Substitutions in a nanobody directed at an antitoxin

The starting design is a 119-residue nanobody, modelled against an antitoxin.

Target sequence: MEAISYTKARNNFADIMERVCVDHTSVVVTRQKQKPVVIMSLEDYNAMEETLYLLKSPKNAARLKRAINDFEANKNFKTMSL

Starting nanobody: QVQLVESGGGLVQAGGSLRLSCAASGSIFSTNVMGWYRQAPGKQRELVAAISSLGLTVYADSVKGRFTISRDNAKNTVYLQMNSLKPGDTAVYYCNLILPKGKEREYYWGQGTQVTVSS

Residues are numbered sequentially along each chain, not by an antibody scheme. CDR1 lies against target H24, S26, M40 and M48. CDR2 covers a largely hydrophobic patch around target Y45, M48 and L52, while CDR3 and the framework reach from target A47 to the region beyond L64.

None of these designs has been made or assayed; all structures and binding effects are computed. Each is built on, and compared with, the best design so far, called the reference. Substitutions are always in the nanobody.

V33Q+L54F likely gives a poorer binder than the reference. V33 in CDR1 rests on target T51 and L52, and L54 in CDR2 nestles among target V38, M40, Y45 and M48. The variant cannot be placed reliably, so polarity at 33 and bulk at 54 are only possible causes.

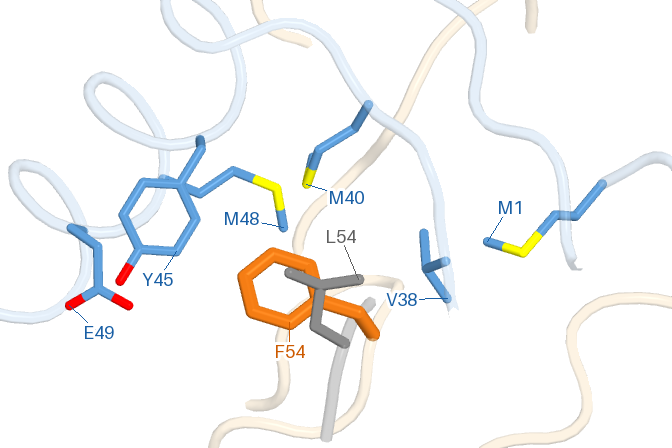
L54F near target V38, M40, Y45 and M48, with the old side chain gray, the new one orange and target residues blue. In every panel, a dashed line is a polar contact in that particular model; the text goes by what most predictions agree on, which may be fewer bonds.

Taken together, T31K+S53D appears to disfavor binding in the prediction. T31 in CDR1 lies on target M40, D44 and M48, while S53 in CDR2 grazes target M1 and M48. No dependable binding mode emerges, perhaps because charge is costly so near these methionines.

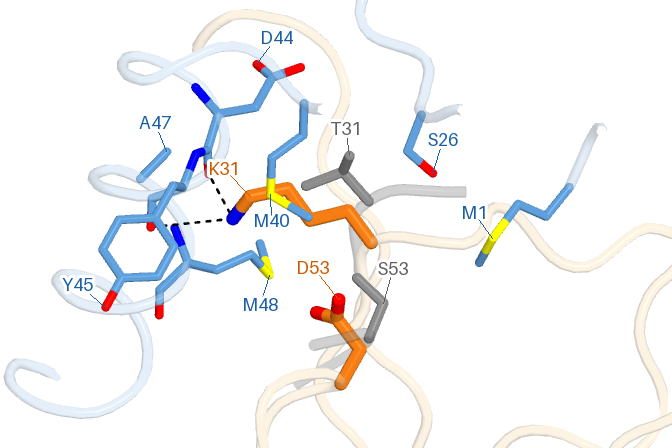
T31K and S53D near target M1, M40, D44 and M48.

The S30L+S52D variant is predicted to be affinity-neutral, and the reference stands. In CDR1, L30 trades the serine's hydrogen bonds with target S26 for contact with target T25. In CDR2, D52 still touches target M48 and L52 but brings a like charge near target E49. These apparent drawbacks seem small or offset.

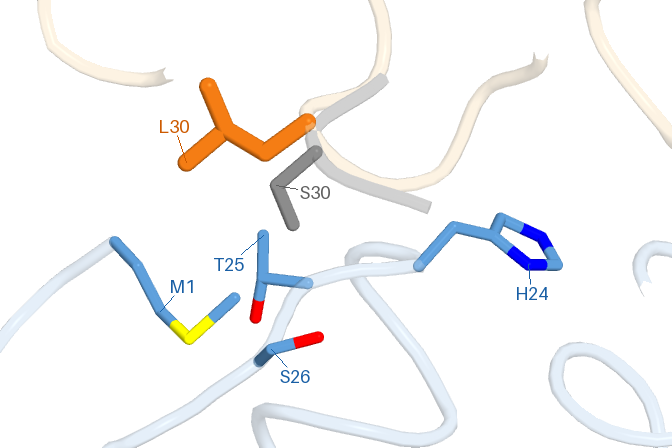
S30L beside target H24, T25 and S26.

T31I+P100I likely gives a better binder and becomes the reference. I31 keeps the threonine's partners and adds target T25, while I100 in CDR3 extends the proline's contact with target A47 to M48. Nearby, nanobody K101 and G102 engage target H24. Fuller hydrophobic cover around M48 is a plausible cause, though neither substitution can be credited separately.

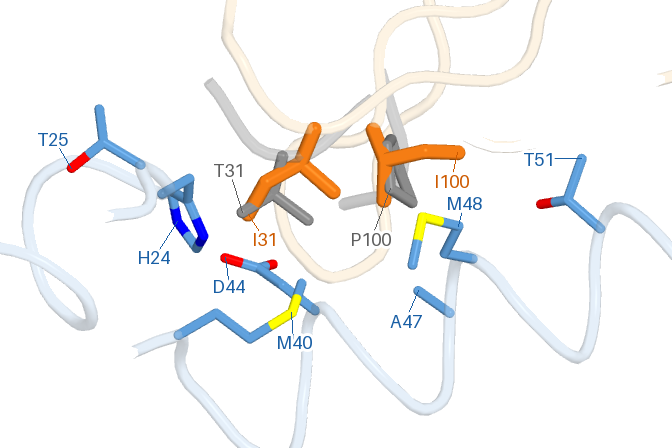
T31I and P100I around target T25, M40, A47 and M48.

As a set, V33Q+L54F+V58F is predicted to disfavor binding strongly. It repeats the earlier pair and also enlarges V58 in CDR2, which lies against target L52 and K56. Again the model finds no trustworthy placement, and the loss cannot be assigned to one position.

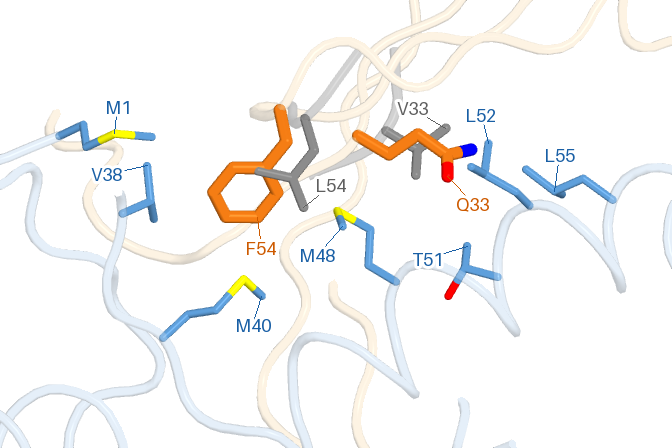
L54F and V33Q near target M40, M48, T51 and L52.

The S52P+R105K variant is computed to be affinity-neutral and is set aside. P52 retains contact with target M48 and L52. In CDR3, K105 keeps the arginine's salt bridge to target E50 and hydrogen bond to target T51, but loses its bond to the target A47 backbone. Either positive side chain seems to serve here.

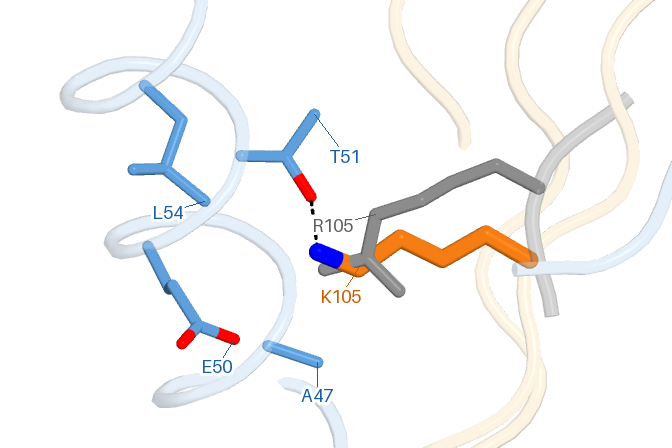
R105K beside target A47, E50 and T51.

L56W+G102L likely makes a poorer binder. W56 in CDR2 spreads from the leucine's partner, target L52, onto Y45, M48 and E49. L102 in CDR3 touches target H24 but lacks the glycine's backbone hydrogen bonds to H24 and D44. The nanobody also shifts, and V33 leaves target T51, so broader contact at one position need not mean a better fit.

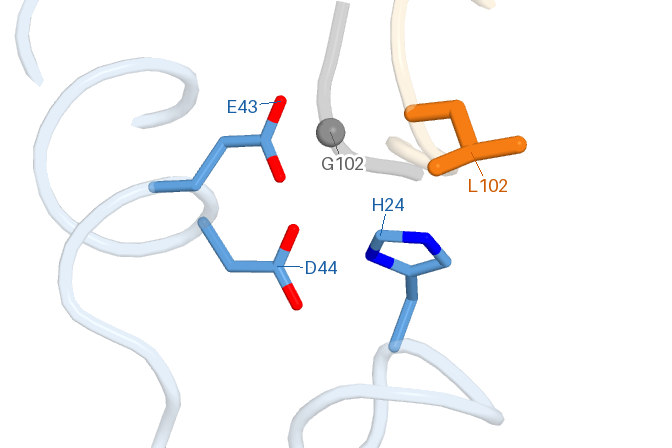
G102L beside target H24, E43 and D44.

In combination, S30A+G102L appears to disfavor modelled binding. A30 gives up the hydrogen bonds to target S26, and L102, now against target H24 and E43, again forfeits its backbone bonds. Since S30 was replaced earlier without evident cost, suspicion falls on 102, where glycine may permit a backbone shape that leucine resists.

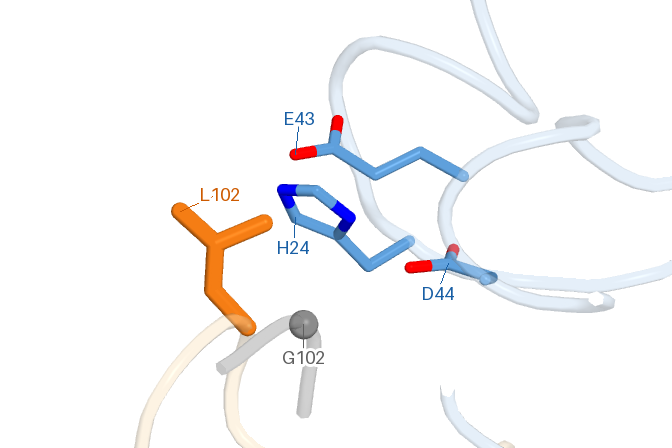
G102L with target H24, E43 and D44.

The V33A+I100Q variant is predicted to reduce affinity. A33 touches target M48 instead of T51 and L52. Q100 keeps the isoleucine's partners and adds a hydrogen bond to target T51, but the nanobody moves and S30 loses its bonds to target S26. The new bond may not repay the loss of hydrophobic bulk.

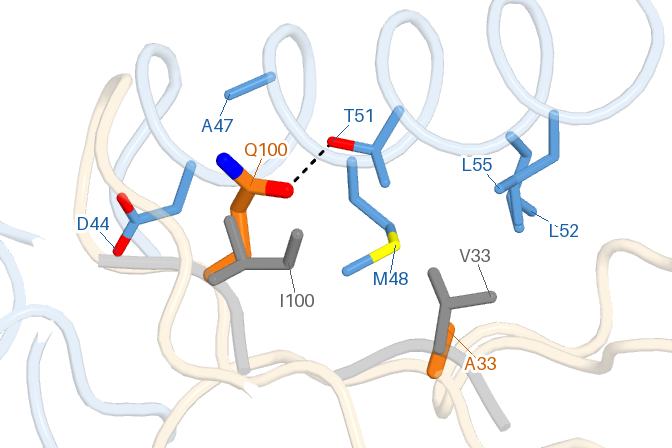
I100Q and V33A near target A47, M48, T51 and L52.

S52R+L56T likely gives a far poorer binder. Both original CDR2 residues touch target L52, and S52 also meets target M48. The complex is too uncertain to yield new contacts, but a long, charged arginine may not fit where the compact aspartate and proline did.

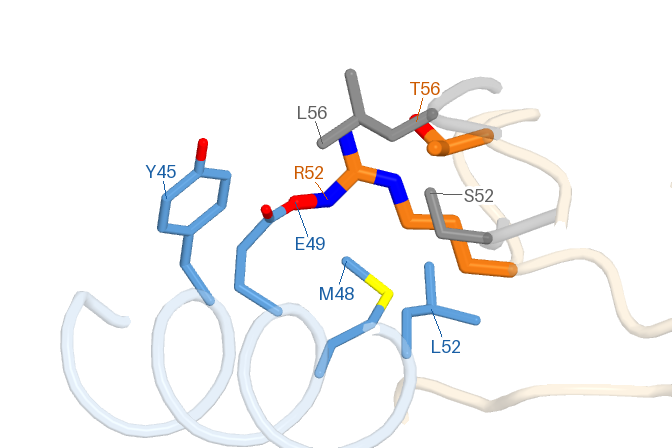
S52R and L56T near target M48, E49 and L52.

Taken as a pair, K101R+Y107E is predicted to favor binding, and both CDR3 substitutions are carried forward. R101 touches target H24 as the lysine did. Y107 lay on target L64 and I68, whereas E107 meets I68 and K65, where opposite charges may help. Nanobody E104 also gains contact with target F71, and R105 with target I68.

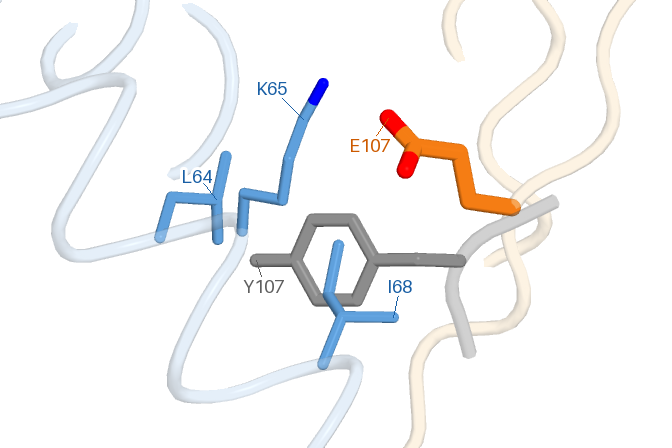
Y107E beside target L64, K65 and I68.

The L56K+V58I variant is computed to enhance affinity and becomes the reference. Nanobody K56 preserves the contact with target L52 and adds a salt bridge to target E49. I58 adds target L55 to the valine's partners. Lysine plausibly suits this edge of the patch because its hydrocarbon stem covers the leucine while its tip reaches the acid.

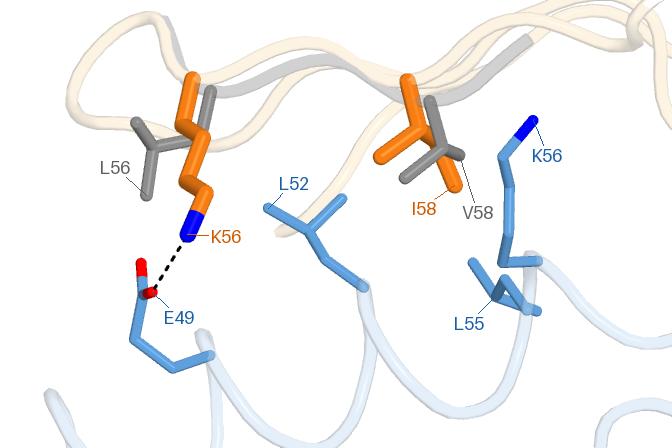
V58I and L56K near target E49, L52, L55 and K56.

K56N+E107Y likely yields a poorer binder. N56 keeps only a hydrogen bond to target E49. In the current reference, E107 forms a salt bridge with target K65; the restored tyrosine turns instead to target L64 and M80, and framework Y37 also loses K65. The result supports the value of these charge pairs without separating them.

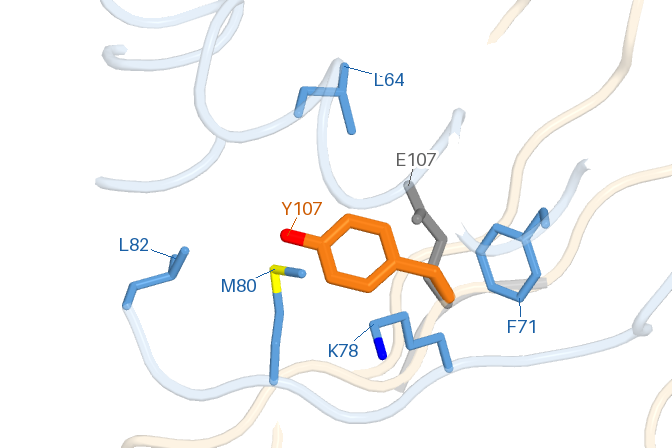
E107Y near target L64 and M80, with the old binder laid onto the new pose.

Together, I51M+S52V appears to disfavor binding in the model. Neither residue at CDR2 position 51 makes steady contact, and V52 has the same partners as serine, so direct contacts explain little. Elsewhere, nanobody V33 loses target T51 and L54 loses target Y45, which may reflect a disturbed loop.

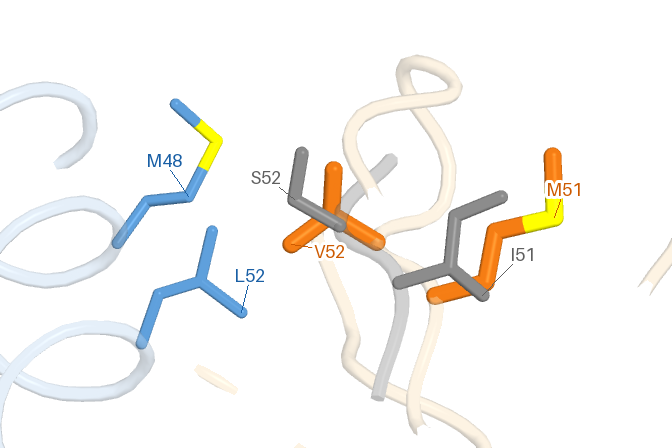
S52V and I51M near target M48 and L52.

The F29P+S53E+I58V variant is predicted to enhance affinity and becomes the reference. P29 in CDR1, like the phenylalanine, only brushes the target. E53 rests on target M1 and hydrogen-bonds to target S26, where serine made glancing contact at most. The restored V58 gives up target L55, suggesting that this contact is dispensable. E53 offers the clearest new interactions, although proline may also stiffen its loop.

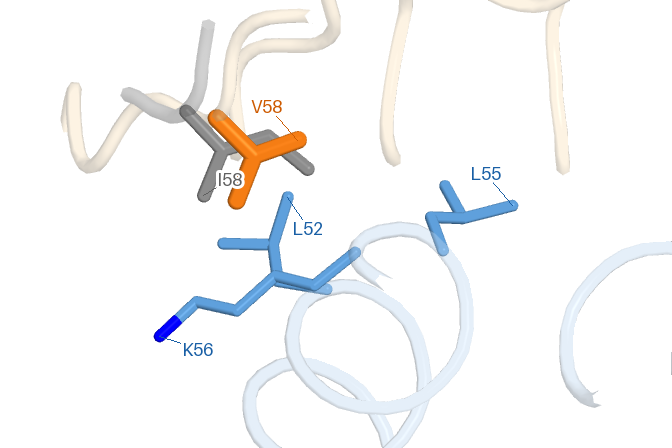
I58V beside target L52, L55 and K56.

I100F+E104S likely gives a poorer binder. F100 adds target T51 to the isoleucine's contacts, and S104 still touches target F71. However, nanobody V33 and I98 lose T51, and R105 loses its bond to the target A47 backbone. The ring may crowd out its neighbors, a cost that a new salt bridge from nanobody E106 to target K75 apparently does not cover.

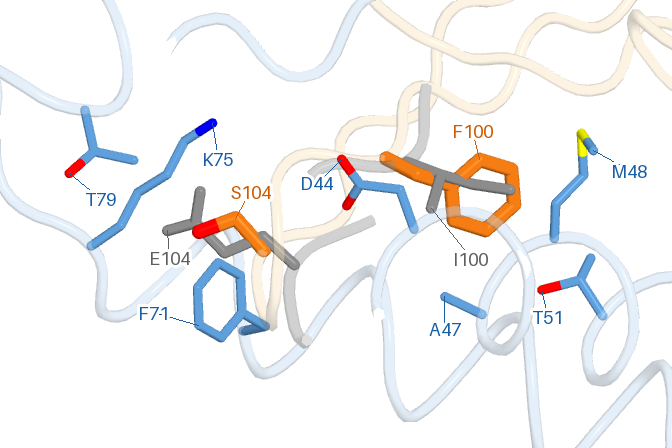
I100F and E104S near target A47, M48, T51 and F71.

The best design overall carries F29P+T31I+S53E+L56K+P100I+K101R+Y107E. Its interface is modelled with confidence, and it is predicted to bind far better than the start.

Final nanobody: QVQLVESGGGLVQAGGSLRLSCAASGSIPSINVMGWYRQAPGKQRELVAAISELGKTVYADSVKGRFTISRDNAKNTVYLQMNSLKPGDTAVYYCNLILIRGKEREEYWGQGTQVTVSS

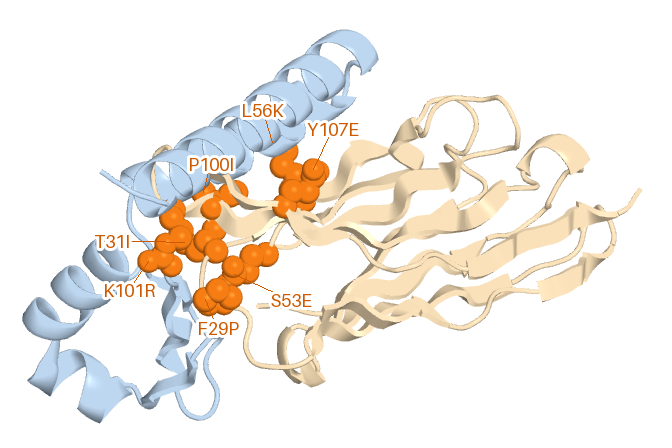
The final complex, with the target pale blue, the nanobody pale orange and side chains that differ from the start as orange spheres.

For this target, the predictions favor medium-sized aliphatic side chains over the surface formed by M40, Y45, A47, M48, T51 and L52. The nanobody supplies I31, V33, L54, V58, I98 and I100, with a compact residue at 52. Around this core they favor complementary charges: lysine at 56 for target E49, arginine or lysine at 105 for target E50, and glutamate at 107 for target K65. They also favor keeping G102, whose backbone bonds to target H24 and D44, and a side chain at 53 that reaches target S26, as glutamate does.

Designs with aromatic residues at 54, 56, 58 or 100, glutamine or alanine at 33, lysine at 31, arginine at 52 or leucine at 102 are all predicted to bind less well. Each was tried only alongside other substitutions, so these are choices to avoid provisionally.